The target was a Crp/Fnr family transcriptional regulator from Candidatus Puniceispirillum marinum, possibly a single domain of it: MEFQIMVASNVIAEYLDLVRSLDNLNNHLGISHLTASETAILLAIAYNELSSGANTSLADLTLSKTDIRLIPRATLFRCLRTLTEKSLIKHVGNKRSGQYCLG

The starting design was a 76-residue minibinder: NLKSELRKLKEAVDRVIDKRIKSKKGKKKNKKKARKKMLIQFLKMKKQLESQRDQVLELIKEVRKKKKKEKKKKND

Predicted complex (target, then binder):
């Protein structure tokens, strides 16, 4: 029992070190202050831009196969506004276009 | 085996952190492109962390089960 507890404690310690490293990366990327919804939206926009060079439309976010589609529409707009105000994303075209990219 | 997988992922995260620090020191124009690339690396690592978290939780449950069985044996 004591040996098995020591092994589990070592695994837990490695896991916590990893969590701390990811939190540090979050800080170095300047996104540590974002909510979970804001972070998910930002990363979806970043992924689409880096993988295909495309803007992300509002429709892309609402039809996503990820947890983003579960975000209420009012919350989605609020998150996009916050990310835009923080210059992490930018709106492309006119105000009705619903197109976003990294800022 | 799980311990080694956790360590490997931590080392990968630390390497990305080092790259981010170096990119802030050296250049002004390339900083935006480097930041965007690092955001996608962060997403990949976060998804891998979620999988490893579930494995850690299973390990904890198995240790608790063994502890309960040994306590029951002592009482008998």
């Amino acid at each position: 029992m004591e040996f098995q507890i020591m092994v589990a404690s070592n695994v837990i310690a490695e896991y916590l070190d990893l969590v701390r490293s990811l939190d540090n990366l979050n800080n170095h990327l300047g996104i540590s202050h974002l909510t979970a919804s804001e972070t998910a939206i930002l990363l979806a926009i970043a992924y689409n831009e880096l993988s295909s060079g495309a803007n992300t439309s509002l429709a892309d976010l609402t039809l996503s196969k990820t947890d983003i589609r579960l975000i209420p529409r009012a919350t989605l707009f609020r998150c996009l506004r916050t990310l835009t105000e923080k210059s992490l994303i930018k709106h492309v075209g006119n105000k009705r276009s619903g197109q976003y990219c990294l800022g | 085996n799980l311990k080694s997988e956790l360590r490997k992922l931590k080392e990968a995260v630390d390497r990305v952190i080092d790259k981010r620090i170096k990119s802030k020191k050296g250049k002004k124009k390339n900083k935006k492109k480097a930041r965007k690339k690092m955001l996608i690396q962060f997403l990949k690592m976060k998804k891998q962390l979620e999988s490893q978290r579930d494995q850690v939780l299973e390990l904890i449950k198995e240790v608790r089960k063994k502890k309960k069985k040994e306590k029951k044996k002592k009482n008998d």

The site was largely helical and hydrophobic, running from the target's A8, V11 and Y15 through L18, L22, L25 and L29 to L43, Y47 and L50, with polar residues such as E14, D17 and H28 alongside. The binder laid two helices against it. All structures and effects of sequence changes described here were computed, and none was measured.

The first mutant modelled carried R to K at position 7, V to L at 13, R to M at 35 and R to Q at 53, and it appeared to impair binding. The binder's R7 had formed a salt bridge with the target's E14, its V13 had sat against S21, L22 and L25, and its R53 had rested on Y15. The mutant had no reliable pose, so no single edit could be blamed.

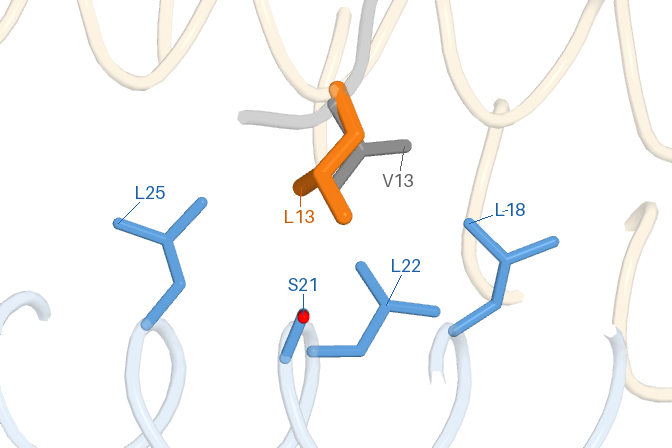
V to L at position 13 beside the target's L18, S21, L22 and L25, with the old side chain gray, the new one orange and target residues blue. These views use one predicted model apiece and draw its polar contacts as dashes; the text goes by what most predictions agree on, which may be fewer bonds.

The mutant with K to Y at position 3 was predicted to bind about as strongly as the starting design. The lysine had touched the target's E14, and the tyrosine also reached N10 and V11. Two contacts disappeared elsewhere, perhaps offsetting the broader coverage, and the edit was not kept.

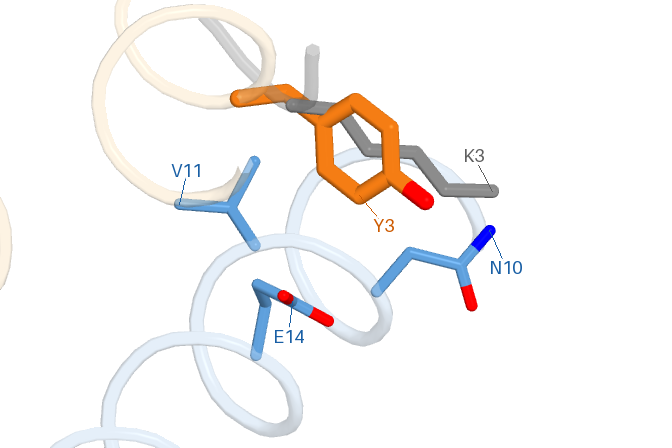
K to Y at position 3, with the target's N10, V11 and E14.

K to L at position 37 led to a predicted loss of affinity. The lysine had only grazed the target's L50. Although leucine might seem the more natural partner, the mutant could not be placed with confidence, and the old contact did not explain why.

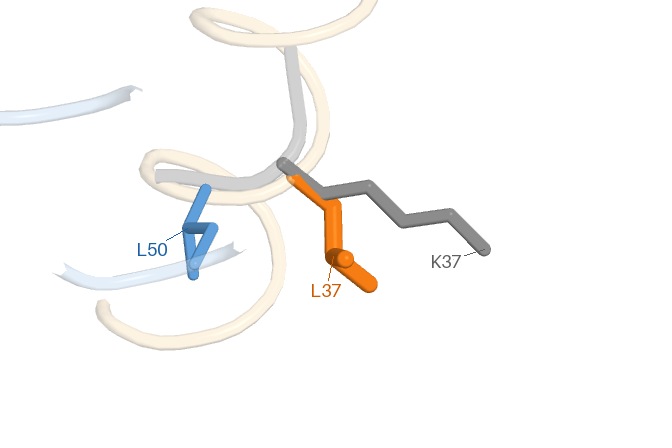
K to L at position 37, with the target's L50.

A mutant combining L to Y at position 6, K to R at 36, L to F at 39 and L to Y at 43 showed poorer predicted binding. The binder's L6 had lain against the target's V11, E14 and Y15, its L39 against L29, L43, A46 and L102, and its L43 against L43 and Y47, while its K36 had paired with E49. Three new rings may have crowded the interface, but no dependable pose confirmed this.

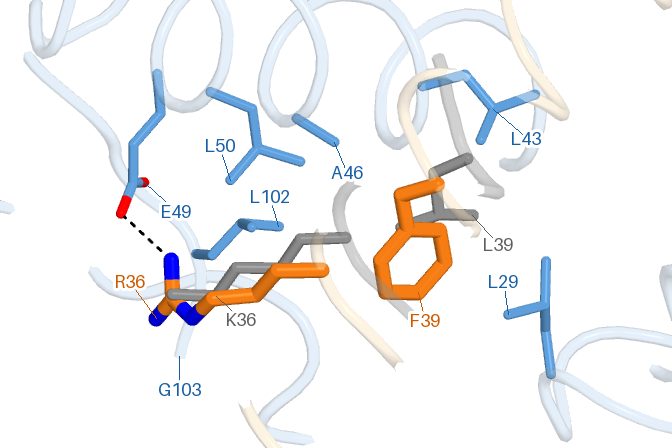
L to F at position 39 and K to R at 36, with the target's L29, L43, A46, E49, L50, L102 and G103.

Modelled next were I to V at position 21, K to M at 32, R to L at 35 and M to Y at 45, which together appeared to weaken binding. The binder's I21 had leaned on the target's H28, and its K32 had hydrogen-bonded to the backbone of G103, which a methionine side chain cannot do. The other two residues had made only glancing contact. The pose became uncertain, and the starting design remained the best design so far.

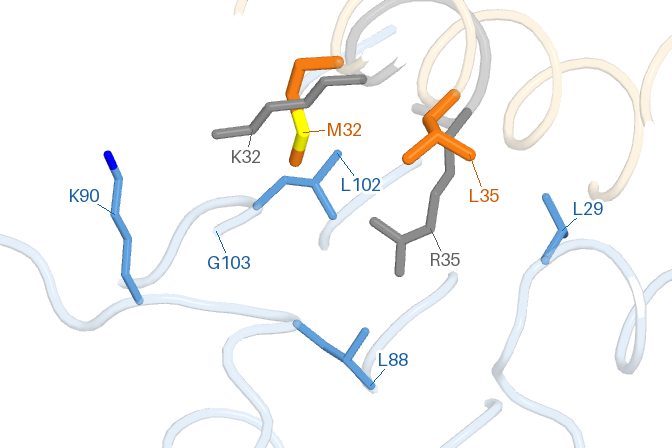
K to M at position 32 and R to L at 35, with the target's L29, L88, K90, L102 and G103.

The mutant with L to A at position 49 was predicted to bind more strongly. The leucine had touched the target's Y15, L18, V19 and L22, whereas alanine touched only L18, and the binder's V56 shifted from Y15 to V11. A smaller side chain may have let the helix settle more comfortably, despite touching less. This became the best design so far.

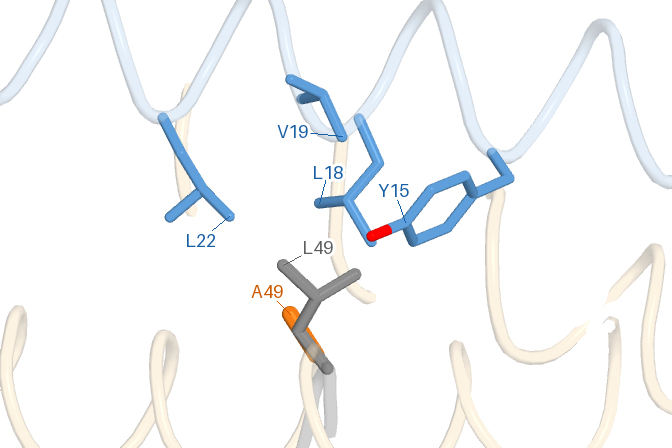
L to A at position 49, with the target's Y15, L18, V19 and L22.

Q to L at position 52 left predicted affinity about level. The glutamine had brushed the target's L18, and the leucine found no lasting partner, so its hydrophobic surface apparently went unused. The edit was dropped.

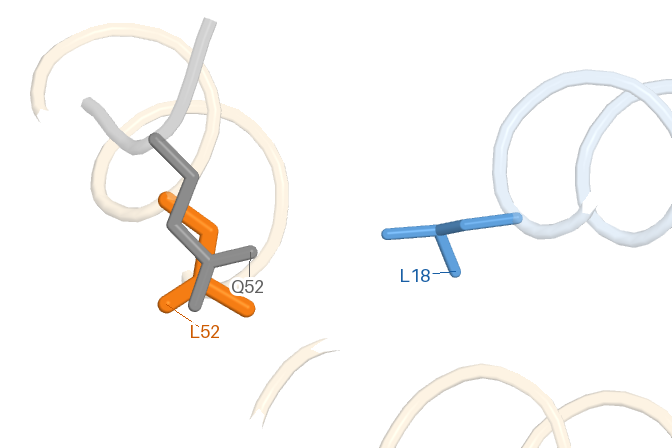
Q to L at position 52, with the target's L18.

A mutant with R to F at position 35, K to H at 36, L to F at 43 and R to K at 53 showed better predicted binding. The binder's F35 traded a hydrogen bond to the backbone of the target's L29 for packing against L29 and L88. Its H36 gave up the E49 salt bridge, stayed on L102 and hydrogen-bonded to the backbone of G103. Its F43 reached the target's L42 as well as L43, and its K53 stayed on Y15. Rings against leucines plausibly helped, though no edit was tested alone. All four were carried forward.

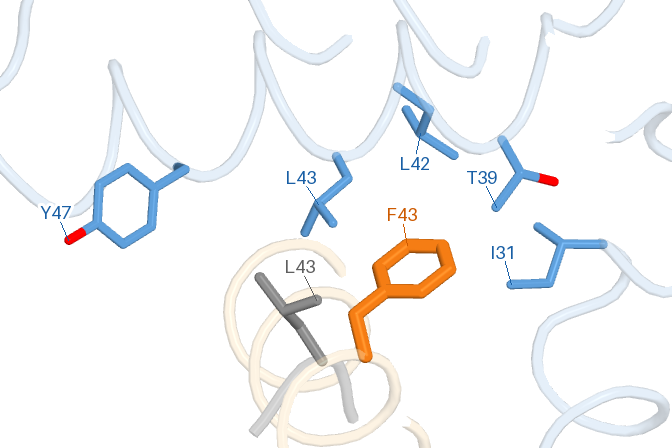
L to F at position 43, with the target's I31, T39, L42, L43 and Y47.

When I to V at position 21, K to T at 32, I to T at 60 and V to D at 63 were modelled together, they appeared to impair binding severely. The binder's I21 and K32 had touched the target's H28 and G103, while its I60 had rested on I12 and its V63 had skimmed A8. No trustworthy pose emerged. Polar groups facing those last two nonpolar residues were one possible cause.

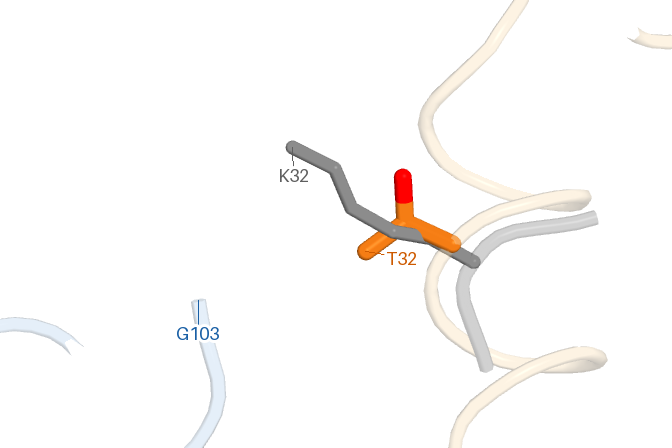
K to T at position 32, with the target's G103.

The mutant with K to P at position 3 and L to E at 6 was predicted to bind far less strongly. Both original residues had touched the target's E14, and the leucine had also covered Y15. Glutamate could have repelled E14, and proline could have disturbed the start of the helix, but without a credible pose neither explanation could be checked.

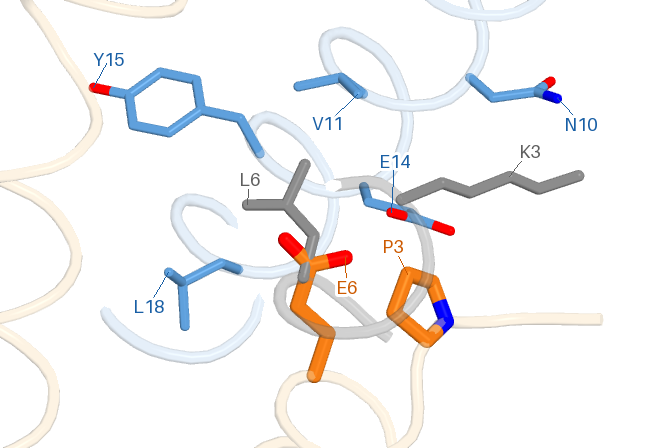
L to E at position 6 and K to P at 3, with the target's N10, V11, E14, Y15 and L18.

I to T at position 17 with I to V at 60 brought a large predicted loss of affinity. The binder's I17 had spanned the target's N24, L25 and H28, and its I60 had met I12. Both edits removed nonpolar surface, but the pose was unresolved and this mutant could not separate their effects.

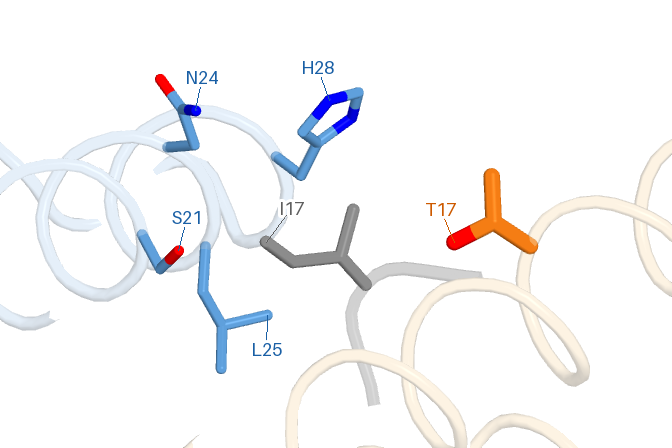
I to T at position 17, laid onto the earlier design's pose, with the target's S21, N24, L25 and H28.

The mutant with K to R at position 10 and I to A at 40 showed much better predicted binding. Arginine kept the lysine's contacts with the target's D17 and L18, and its longer side chain added a salt bridge to E14. Alanine still touched L50, while the binder's M38 gained contact with the target's L29 and its L39 with L43 and A46. Charge pairing, a closer fit of the second helix, or both may have been responsible. The two edits joined the best design so far.

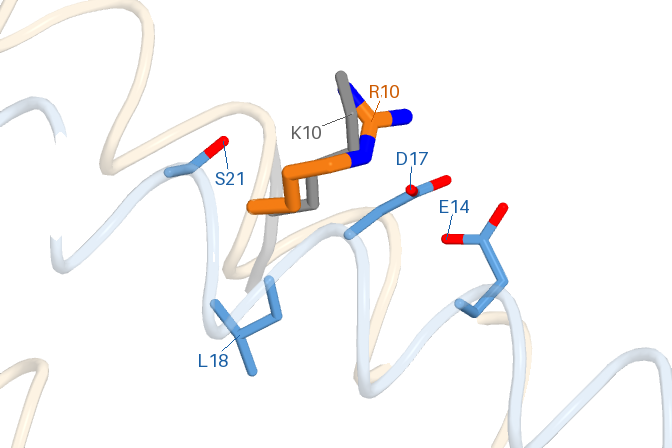
K to R at position 10, with the target's E14, D17, L18 and S21.

A model with L to I at position 2, R to Y at 10, M to F at 38 and F to E at 42 suggested greatly impaired binding. The binder's L2 and M38 had touched the target's V11 and L29, and its F42 had nestled among L22, L25, N26, L29, I31 and L43. Putting a charge in that mostly oily pocket was probably costly, and tyrosine could not replace the salt bridge to E14. With no firm pose, these remained inferences.

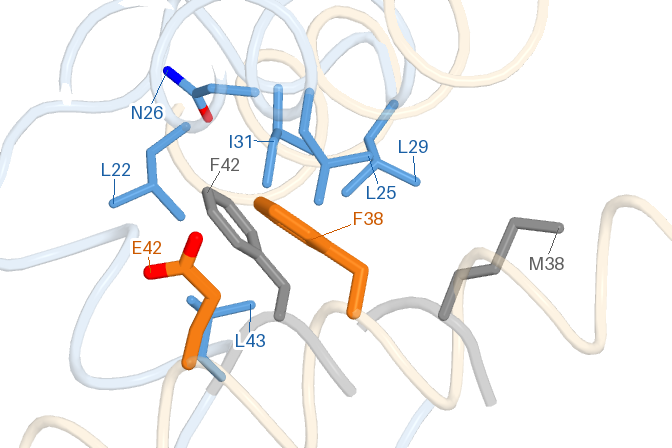
F to E at position 42 and M to F at 38, laid onto the earlier design's pose, with the target's L22, L25, N26, L29, I31 and L43.

The mutant with I to W at position 21, L to M at 39, V to I at 56 and K to E at 66 was expected to bind far more weakly. The original residues had met, in order, the target's H28, the L42, L43 and A46 patch, Y15, and Q4. Reshaping several packed side chains at once may have spoiled the fit, though the model offered no convincing pose to inspect.

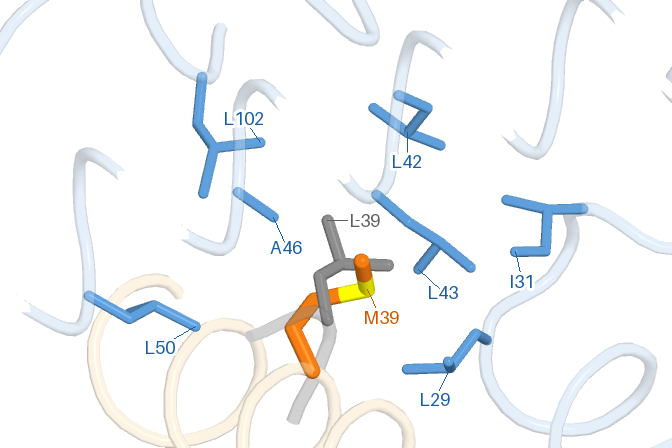
L to M at position 39, with the target's L29, I31, L42, L43, A46, L50 and L102.

K to A at position 3, I to T at 17, R to A at 20 and K to G at 66 gave roughly equal predicted affinity and were not kept. The binder's T17 retained only the target's H28, and hydrogen bonds from positions 20 and 66 to H28 and Q4 vanished. Its A3, L6 and V56 picked up V11, perhaps compensating. Since T17 was tolerated here, suspicion for the earlier loss shifted toward I to V at 60, although the surrounding sequence differed.

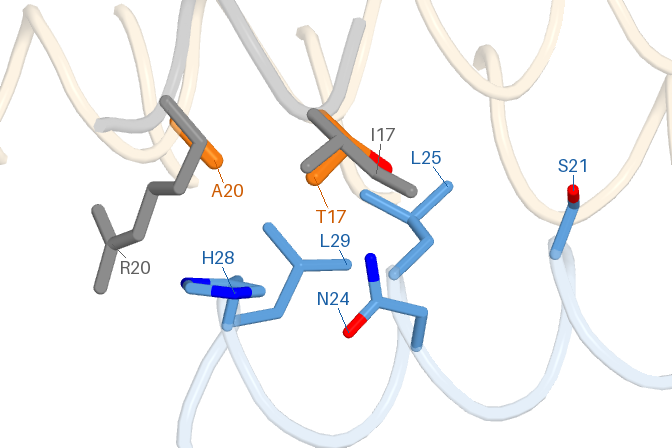
I to T at position 17 and R to A at 20, with the target's S21, N24, L25, H28 and L29.

The mutant with V to T at position 63 showed much poorer predicted binding and no settled pose. The valine had only lightly touched the target's Q4, I5 and A8, too little to explain so large an effect. Threonine is nearly the same size, so polarity may have mattered, which would also fit the earlier loss in the mutant with aspartate here.

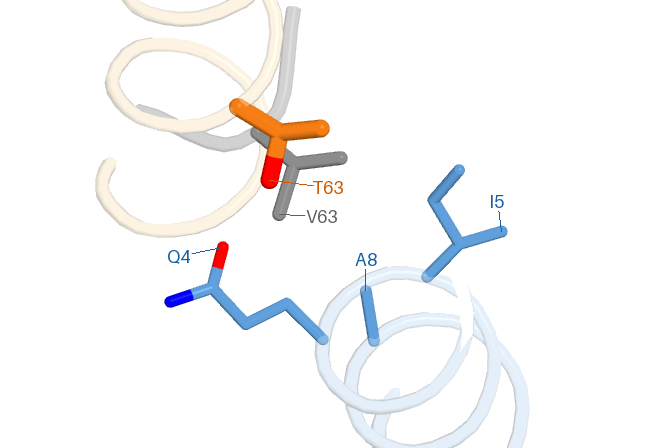
V to T at position 63, with the target's Q4, I5 and A8.

Modelling S to D at position 4, R to A at 20, K to S at 44 and K to Q at 47 appeared to leave binding unaffected. Position 4 had no stable target contact before or after. The binder's A20 touched the target's H28 without the hydrogen bond, and its S44 and Q47 loosened contact with Y47 and T66. These long basic side chains seemed dispensable, but the edits were not adopted.

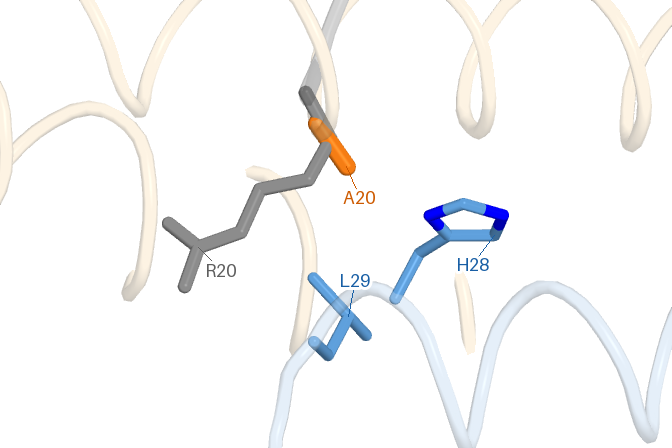
R to A at position 20, with the target's H28 and L29.

The mutant with V to T at position 56 was predicted to bind far less strongly and lacked a reliable pose. The valine had pressed against the target's Y15. Swapping a methyl for a hydroxyl may have left a polar group poorly satisfied against the ring.

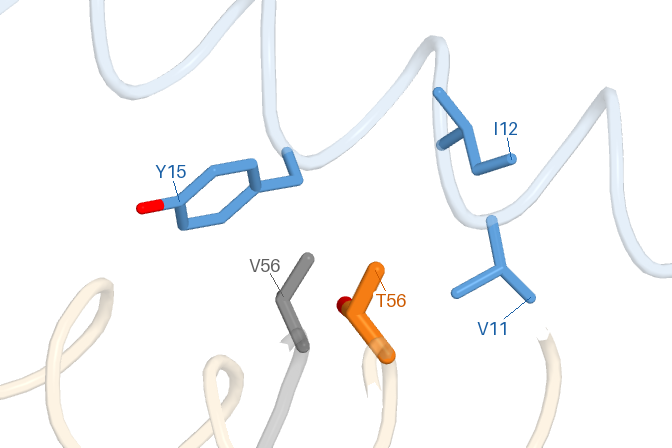
V to T at position 56, with the target's V11, I12 and Y15.

The best design overall carried R10, F35, H36, A40, F43, A49 and K53. It had a confidently modelled interface and far better predicted binding than the start: NLKSELRKLREAVDRVIDKRIKSKKGKKKNKKKAFHKMLAQFFKMKKQAESQKDQVLELIKEVRKKKKKEKKKKND

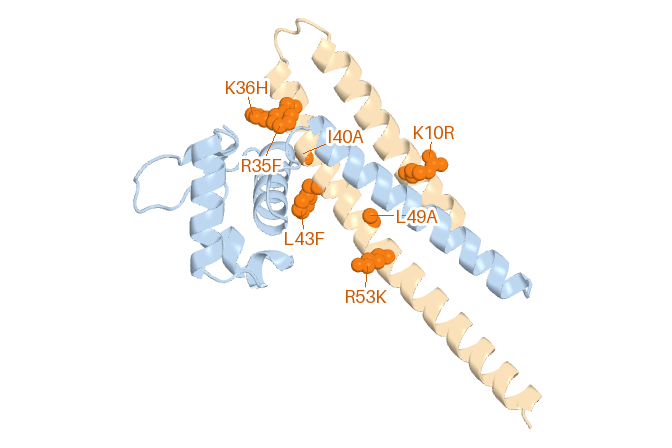
The final complex, with the target pale blue, the binder pale orange and side chains that differ from the start as orange spheres.

The predictions favored a nonpolar core, with the binder's L6, V13, L39 and F42 covering the target's surface from Y15 through L22 and L25 to L43, though these positions were only edited in groups. Single edits gave the clearest guidance: alanine over leucine at 49, valine over threonine at 56 and 63, and lysine over leucine at 37. Grouped edits supported arginine at 10 near the target's E14, alanine at 40, phenylalanine at 35 and 43, histidine at 36, and keeping isoleucine at 60. Binder positions 3 and 20 were more forgiving. The predictions disfavored polar groups along the binder's 56 to 63 stretch and, less certainly, acidic residues at 6 or 42.